Side-chain replacements in an antibody Fv against an EthD domain-containing protein

The target was an EthD domain-containing protein from Sphingomonadaceae.

Target sequence: MILALNGPTQGDAAEAAFNRWYDETHLPELRAVEGIVSARRFRTLHGNTPYPYFAAYEVETDDLDAFMKTMMTSMGPFPPEFDKANSGNIVAMEITPD

Starting Fv, each chain numbered sequentially: VH: DVQLQESGPSLVKPSQTLSLTCSVTGDSITTDYWSWIRKFPGNRLEYMGYVTYSGSTYYNPSLKSRISITRDTSKNQYYLDLNSVTTEDTATYYCANDDLDYWGQGTLVTVSA VL: DIVLTQSPATLSVTPGNSVSLSCRASQSIILALHWYQQKSHESPRLLIKYTDELESGIPSRFSGSGSGTDFTLSINSVETEDFGMYFCQQDFAYPLTFGGGTKLEIK

The two are predicted to dock like this:
């Protein structure tokens, strides 16, 4: 599981461009990466963190380092409407018993 | 083919403002994040911050309120202002693109009485 | 801030021999580690991005490896034009940070 916590730079136009880029460019790029099982975006409704949006990616891989490299190198340039300095990423393993 | 070039004074007195210009050619500054980096005597590199074409900025907390990065999209230039300089601000200053794969030539700025 | 610690500070080598330069991060940066060369009176030159991706125009004698906190730049059969400073840099978190450098010099 990967959680990408992020948001746009300030302004309604910047937010619209950020969401358009994310939905039309970024998600399709990531969905094409081998090992991505699902990719979903969320708008934060309530929370005590500074992130107005996040994406959740379910990942299945035999080699996490190889997957992470492919994911990181498969992304095109980020637009200026992406607030790079106010973003976070969590890479986690599922531990729920089956 | 992106090229960056720094310009400005090579000598600044303590307590004054250090002001530099980065001129960009071969690309428009409206398509990227544009950074300033400096290299101190002794080979220590410090990331100073960036500006976007819309004027959004990030500044290294180490520089706090002393730094301002601005741009002029009609001139395809962006600027560094560093206020209240001391001799510890003596460094070679570089402008660079977002991925830090295109750098200017660097300009040495000496802060001395 | 994420601290990058490079070792050794200076590495003396005879041309034709191979070397390895170390960079260690104060916390995991996964694969977000990049390597630069800087020769006297020049700007930094990007050699390797994302741990092991060789930039266009960089000789194949350069290679990178590692993950998490421990990273290595390797130069097979050092040539005279390779002498200079080498820096690692991370872009996992802001502020972006650089290592203190390794000086590669002729033995």
């Amino acid at each position: 599981m990967i959680l990408a916590l992020n948001g746009p730079t300030q302004g309604d136009a910047a937010e619209a461009a950020f969401n358009r880029w994310y939905d039309e460019t970024h998600l399709p790029e990531l969905r094409a990466v081998e090992g991505i099982v699902s990719a979903r975006r969320f708008r934060t409704l309530h929370g005590n963190t500074p992130y107005p949006y996040f994406a959740a990616y379910e990942v299945e891989t035999d080699d996490l380092d190889a997957f992470m490299k492919t994911m990181m190198t498969s992304m095109g340039p980020f637009p200026p409407e992406f607030d790079k300095a106010n973003s976070g990423n969590i890479v986690a393993m599922e531990i729920t018993p089956d | 083919d992106v090229q960056l070039q720094e310009s400005g004074p090579s000598l600044v007195k303590p307590s004054q403002t250090l002001s530099l210009t980065c001129s960009v050619t071969g690309d428009s500054i409206t398509t990227d994040y544009w950074s300033w980096i400096r290299k101190f005597p002794g080979n220590r590199l410090e990331y100073m911050g960036y500006v976007t074409y819309s004027g959004s900025t990030y500044y290294n907390p180490s520089l706090k309120s002393r730094i301002s990065i601005t741009r002029d999209t009609s001139k395809n230039q962006y600027y560094l202002d560093l206020n209240s300089v001391t001799t510890e601000d003596t460094a070679t200053y570089y402008c660079a693109n977002d991925d830090l794969d295109y750098w200017g030539q660097g300009t040495l700025v000496t802060v001395s009485a | 801030d994420i601290v990058l610690t490079q070792s050794p500070a200076t590495l003396s080598v005879t041309p034709g021999n191979s070397v390895s330069l170390s960079c260690r991060a104060s916390q995991s940066i996964i694969l977000a580690l990049h390597w630069y060369q800087q020769k006297s009176h020049e700007s930094p030159r990007l050699l390797i991005k994302y741990t092991d991706e060789l930039e266009s125009g960089i000789p194949s004698r350069f290679s990178g490896s590692g993950s998490g906190t421990d990273f290595t730049l390797s130069i097979n059969s050092v040539e005279t034009e390779d002498f200079g400073m080498y820096f690692c840099q991370q872009d996992f978190a802001y502020p972006l940070t650089f290592g203190g450098g390794t000086k590669l010099e002729i033995k």

All structures and binding changes described here were computed from modelled interfaces, and none was measured.

1. The first mutant combined heavy p.Tyr53Asn + p.Tyr58His with light p.Ala32Val. In CDR-H2, Tyr53 had packed against target Pro80 and hydrogen-bonded to Glu81, and Tyr58 had rested on target Ala85. Ala32, in CDR-L1, had only grazed target Met72. Predicted affinity fell relative to the starting Fv, which remained the working design. The mutant could not be placed reliably on the target, so its contacts were unknown. Smaller polar side chains may have covered the target loop less well than the two tyrosines.

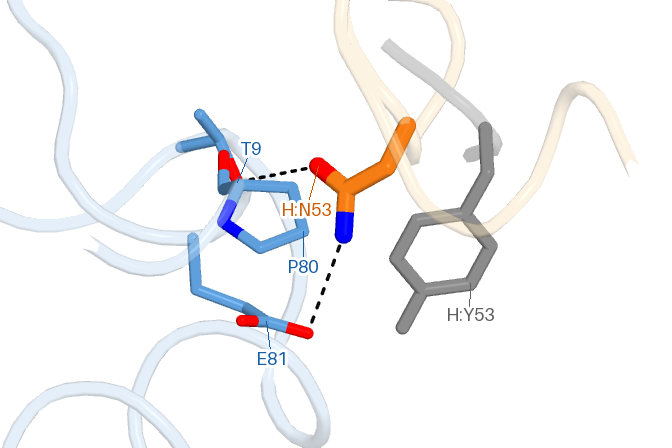
Heavy p.Tyr53Asn beside target Thr9, Pro80 and Glu81, with the old side chain gray, the new one orange and target residues blue, as in all close-ups. These views use one predicted model apiece and draw its polar contacts as dashes; a bond that most other predictions lack is treated as absent in the text.

2. Heavy p.Tyr58Glu + light p.Ala32Met revisited the positions that touched target Ala85 and, marginally, Met72. Per the model, the pair probably lowered affinity by a large margin, and it was discarded. No dependable pose emerged. Glutamate would have exchanged an aromatic surface for a negative charge near target Asp83, while methionine may have needed more room than the light-chain site offered.

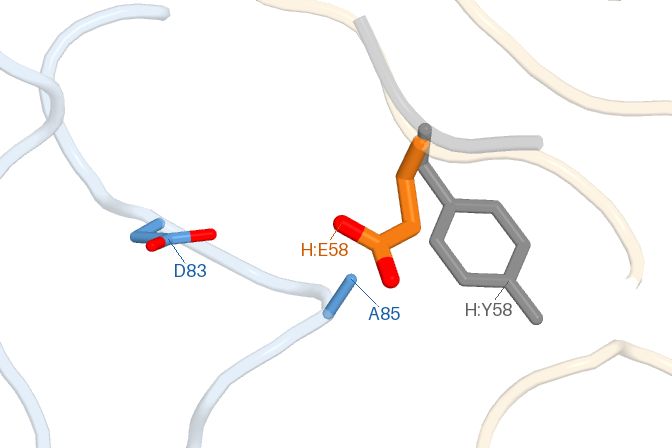
Heavy p.Tyr58Glu near target Asp83 and Ala85, with the mutant laid onto the earlier design's pose.

3. In heavy p.Thr52Tyr + light p.Leu31Asp, the CDR-H2 threonine had brushed target Pro80, and the CDR-L1 leucine had packed against Met68, Lys69 and Met72 on a target helix. This mutant was predicted to bind far less tightly than the working design and was not kept. Its binding geometry was uncertain. Aspartate would be a poor partner for two methionines, even with a lysine nearby, and the bulky tyrosine may have crowded the loop.

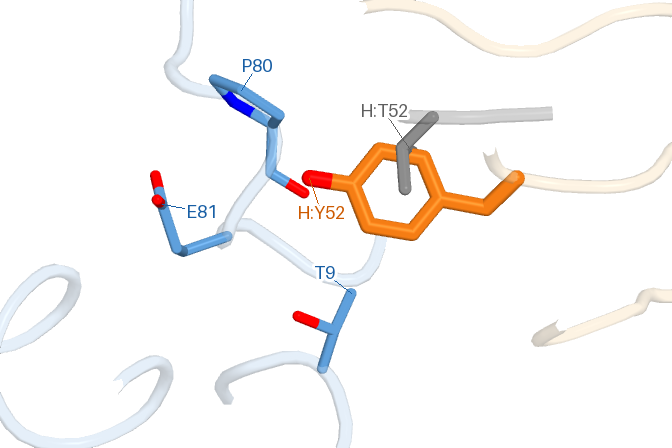
Heavy p.Thr52Tyr with target Thr9, Pro80 and Glu81.

4. Heavy p.Tyr33Phe was paired with light p.Thr51Ala. Tyr33, in CDR-H1, had packed on target Pro79, Pro80 and Lys84 and hydrogen-bonded to the backbone of Pro79, Pro80 and Phe82. Thr51, in CDR-L2, had made no persistent contact. Within the binder, these replacements increased predicted affinity, and the mutant became the working design. Phe33 retained the packing without the hydrogen bonds, and Ala51 also stayed clear of the target. The ring therefore seemed to matter more than its hydroxyl, whose bonds may not have repaid the cost of shedding water. An indirect benefit from Ala51 remained possible.

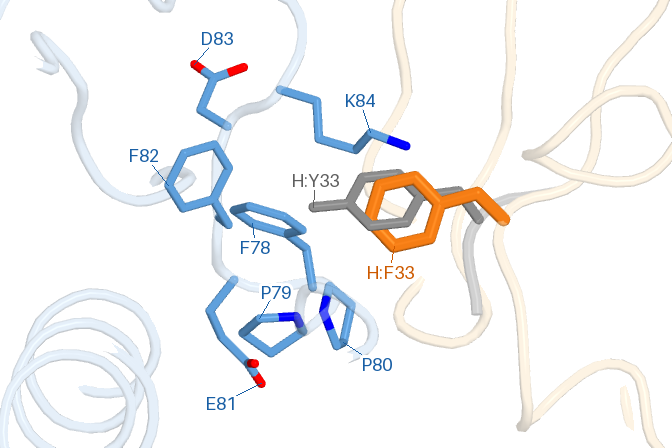
Heavy p.Tyr33Phe against the target loop from Phe78 to Lys84.

5. The next mutant carried heavy p.Tyr53Leu + light p.Asp52Gly + p.Phe92Leu. Tyr53 had lain against target Pro80, Asp52 in CDR-L2 had formed a salt bridge with target Lys69, and Phe92 in CDR-L3 had lacked a stable contact. Computed affinity stayed roughly level, and the working design was retained. Leu53 lost steady contact, while Gly52 and Leu92 only skimmed target Lys69 and Asn89, respectively. Heavy Asp32 meanwhile came to pack on Pro80. Either the lost contacts contributed little or the new ones offset them.

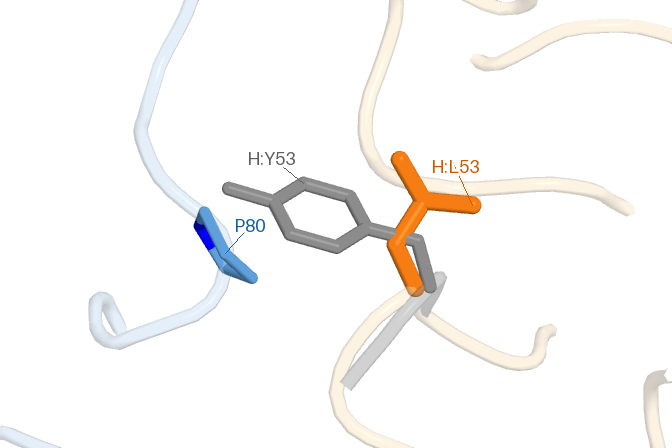
Heavy p.Tyr53Leu near target Pro80.

6. Heavy p.Phe33Tyr + light p.Ile30Gln restored the hydroxyl to the ring lying on target Pro79, Pro80 and Lys84 and replaced the CDR-L1 isoleucine that packed on target Met68. According to the model, affinity probably dropped sharply, and neither replacement was adopted. No reliable complex was obtained. The reversion may have undone the gain of mutant 4, and polar glutamine probably suited the methionine less well than isoleucine had.

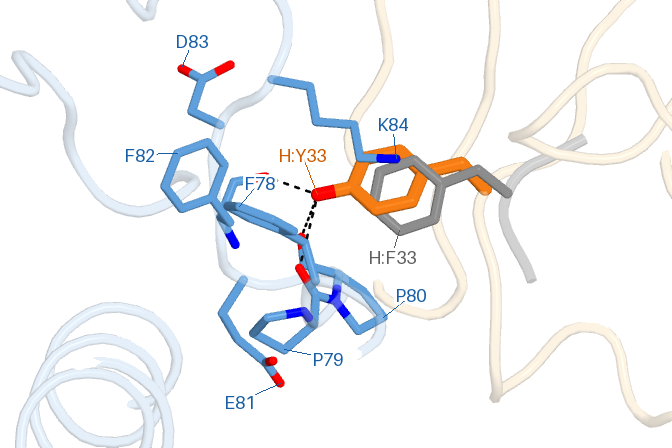
Heavy p.Phe33Tyr alongside target residues Phe78 through Lys84.

7. Three heavy-chain replacements followed, p.Ile29Phe + p.Ser56Asp + p.Asp98Thr. Ile29 in CDR-H1 had made no lasting target contact, Ser56 in CDR-H2 had lightly touched target Thr9, and Asp98 in CDR-H3 had formed a salt bridge with target Lys84. The mutant was expected to bind less tightly than the working design and was set aside. Its pose was unresolved. Removal of the charge facing Lys84 offered the simplest explanation, although the other replacements could have contributed.

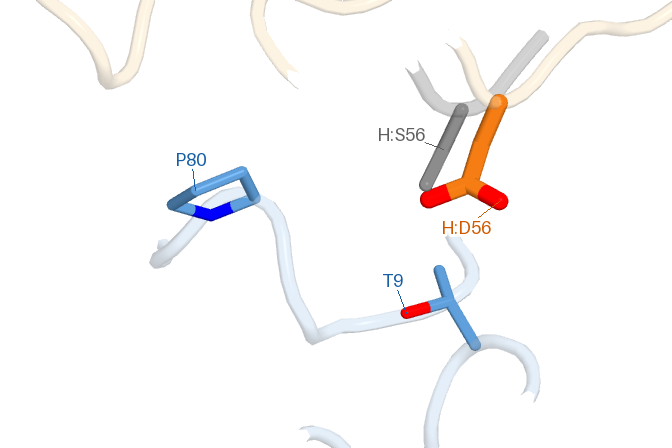
Heavy p.Ser56Asp with target Thr9 and Pro80.

8. Heavy p.Phe33Val + light p.Ile30Tyr + p.Leu31Trp altered two packing sites. Phe33 had covered target Pro79, Pro80 and Lys84, while Ile30 and Leu31 had both met target Met68, with Leu31 also reaching Lys69 and Met72. The replacements greatly decreased modelled affinity and were rejected. The model found no convincing placement. Valine was probably too short to substitute for the ring, and two large aromatics may have overfilled the space against the helix.

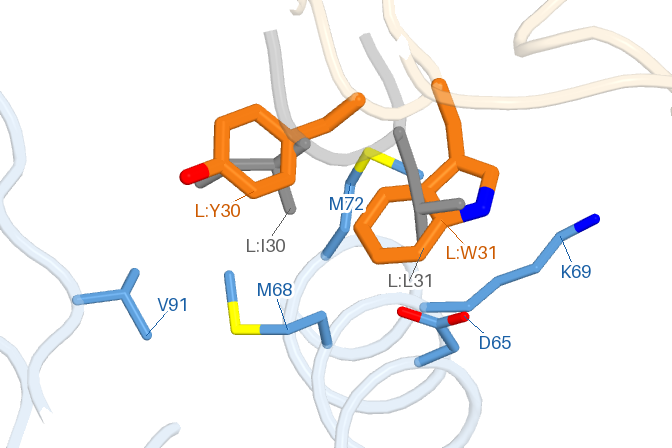
Light p.Leu31Trp and p.Ile30Tyr with target Asp65, Met68, Lys69, Met72 and Val91.

9. Heavy p.Asp98Tyr + light p.Ile30Val replaced the salt-bridge partner of target Lys84 and shortened a side chain that packed on target Met68. For this mutant, predicted affinity fell steeply, leaving the working design unchanged. Its contacts could not be assigned. Tyrosine could not supply the negative charge and added considerable bulk, while valine may have reached the methionine less well.

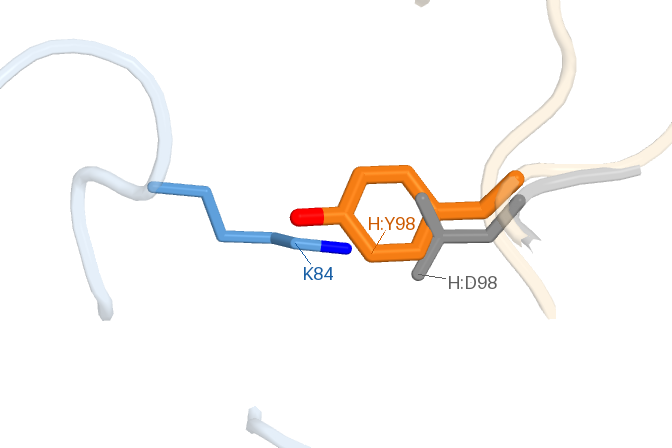
Heavy p.Asp98Tyr near target Lys84, with the mutant superposed on the earlier design's pose.

10. Heavy p.Tyr53Phe + p.Asp98Tyr removed the hydroxyl from a ring touching target Pro80 and again replaced the aspartate paired with target Lys84. Per the model, affinity was probably much reduced, and the mutant was dropped. Its pose was also uncertain. Position 53 had tolerated leucine in mutant 5, whereas all three mutants lacking Asp98 had fared worse. This implicated the loss of the aspartate, although it was never replaced alone.

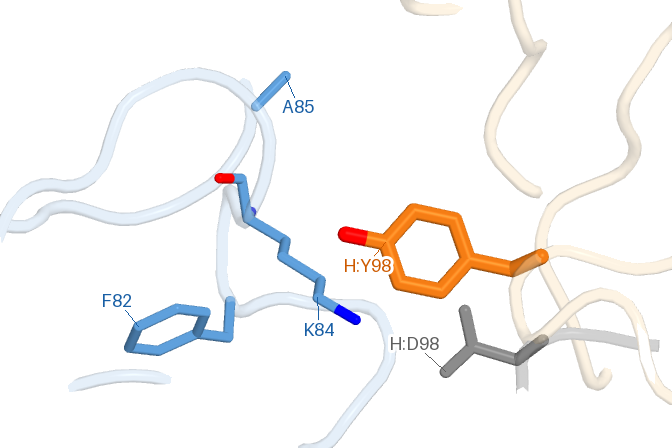
Heavy p.Asp98Tyr with target Phe82, Lys84 and Ala85.

11. The replacements heavy p.Thr31Ser + p.Asp32Glu + light p.Glu53Asp were all conservative. The two CDR-H1 residues had made no consistent contact, and Glu53 in CDR-L2 had grazed target Thr73. The mutant was predicted to bind more tightly and became the working design. Glu32 packed on target Pro80 and Asp53 on target Lys69, while Ser31 made no steady contact. Elsewhere, heavy Phe33 gained target Phe78, light Leu31 gained target Asp65, and heavy Tyr53 left Pro80. A longer reach toward the proline and an acid closer to the lysine may both have helped.

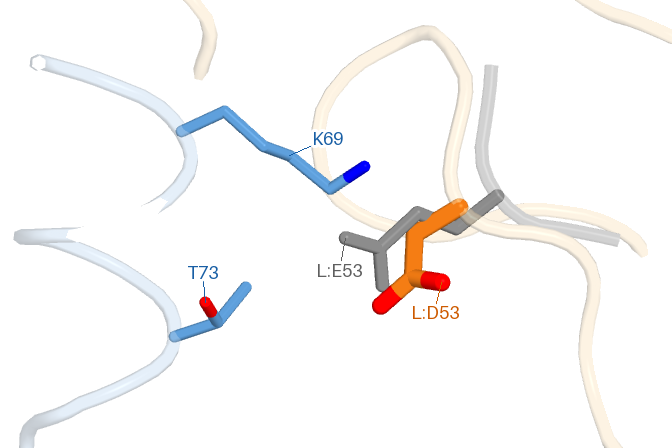
Light p.Glu53Asp with target Lys69 and Thr73.

12. Light p.Phe92Ile + p.Tyr94Phe altered CDR-L3, where Phe92 had brushed target Asn89 and Tyr94 had packed on target Lys84 and Ala85. The pair caused a large decrease in computed affinity and was not retained. No trustworthy pose was available, and the earlier contacts did not explain the loss, since phenylalanine preserved the ring at position 94. The tolerance of Leu92 in mutant 5 hinted at a role for the Tyr94 hydroxyl, but the branching of isoleucine could also have disturbed the loop.

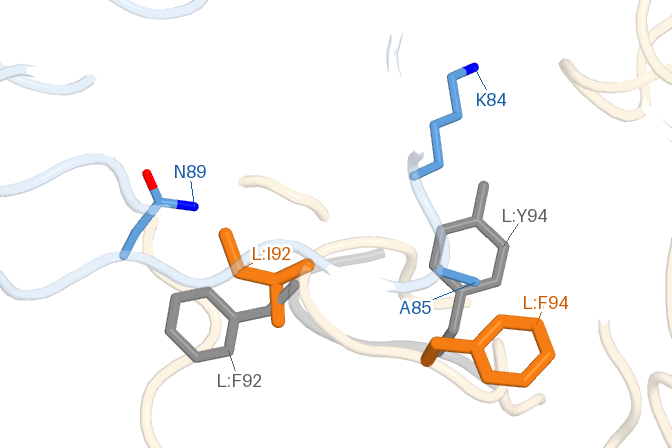
Light p.Tyr94Phe and p.Phe92Ile with target Lys84, Ala85 and Asn89.

13. Heavy p.Glu32Met + p.Ser54Ile replaced two polar residues, in CDR-H1 and CDR-H2, that both packed on target Pro80. Predicted affinity rose, and both replacements entered the working design. Met32 and Ile54 kept the proline contact, and Ile54 extended to target Glu81. Heavy Ser56 now packed on target Thr9 and light Tyr50 on target Lys69, while the recently gained contacts with target Phe78 and Asp65 were lost. Nonpolar side chains probably matched the proline ring better, and removing Glu32 may have eased repulsion from the acidic target loop.

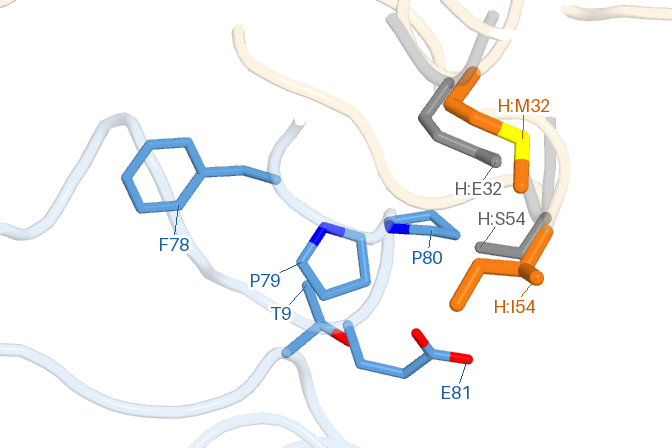
Heavy p.Glu32Met and p.Ser54Ile with target Thr9 and Phe78 through Glu81.

14. In heavy p.Ile54Asp + p.Asp101Glu, Ile54 had packed on target Pro80 and Glu81, whereas Asp101 in CDR-H3 had made no steady contact. The model indicated that affinity probably fell a long way, and the working design stood. Asp54 still touched Pro80 but brought its negative charge close to Glu81, and Glu101 stayed off the target. Repulsion at position 54, together with the loss of nonpolar surface, was the likeliest cause.

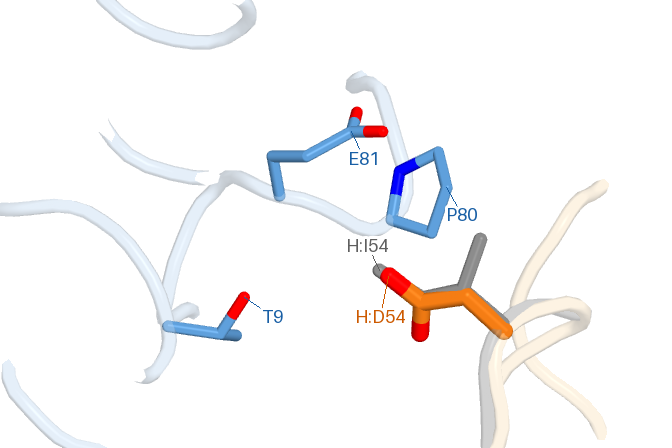
Heavy p.Ile54Asp with target Thr9, Pro80 and Glu81.

15. Heavy p.Thr52Ala + light p.Phe92Trp shortened a residue that by now packed on target Pro80 and enlarged one that grazed target Asn89. This mutant was expected to bind about as tightly as the working design and was not adopted. Ala52 kept only a marginal contact with Pro80, while Trp92 packed on Asn89. Light Ile30 gained target Val91, and light Leu31 lost target Met72. These gains and losses may have cancelled.

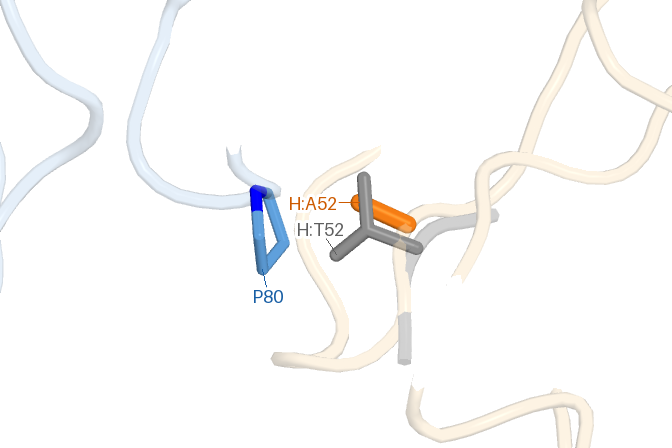
Heavy p.Thr52Ala near target Pro80.

The best design overall was mutant 13, which carried heavy p.Thr31Ser + p.Asp32Met + p.Tyr33Phe + p.Ser54Ile and light p.Thr51Ala + p.Glu53Asp relative to the starting Fv. Its predicted binding was far better than at the start, although the interface was modelled with only moderate confidence.

Final Fv sequence: VH: DVQLQESGPSLVKPSQTLSLTCSVTGDSITSMFWSWIRKFPGNRLEYMGYVTYIGSTYYNPSLKSRISITRDTSKNQYYLDLNSVTTEDTATYYCANDDLDYWGQGTLVTVSA VL: DIVLTQSPATLSVTPGNSVSLSCRASQSIILALHWYQQKSHESPRLLIKYADDLESGIPSRFSGSGSGTDFTLSINSVETEDFGMYFCQQDFAYPLTFGGGTKLEIK

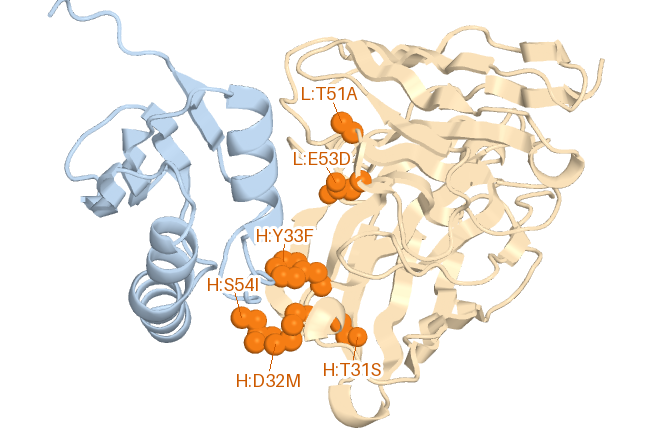
The whole final complex, with the target pale blue, the binder pale orange and side chains that differ from the start as orange spheres.

Along the target loop from Pro79 to Ala85, the predictions favored largely nonpolar packing around the prolines, from heavy Phe33, Met32 and Ile54, supported by Thr52. At target Lys84 they favored an acid, heavy Asp98, with aromatic neighbors. Heavy Tyr50 and light Tyr94 packed on that lysine, the former also hydrogen-bonding to the Ala85 backbone, and heavy Tyr58 covered Ala85. On the target helix, medium-sized aliphatic residues, light Ile30 and Leu31, suited Met68 and Met72, with light Tyr50 packing alongside. Light Asp52 and Asp53 formed salt bridges with target Lys69, and light Ser67 hydrogen-bonded to target Asp65. Heavy position 53 and light positions 52 and 92 appeared more tolerant of change.

The predictions disfavored an acid at heavy 54 beside target Glu81, loss of heavy Asp98, loss of the rings at heavy 33 or 58, and polar or bulky residues at light 30 and 31. They also advised caution with light Tyr94. Because every mutant combined replacements, each of these preferences was an inference rather than an isolated effect.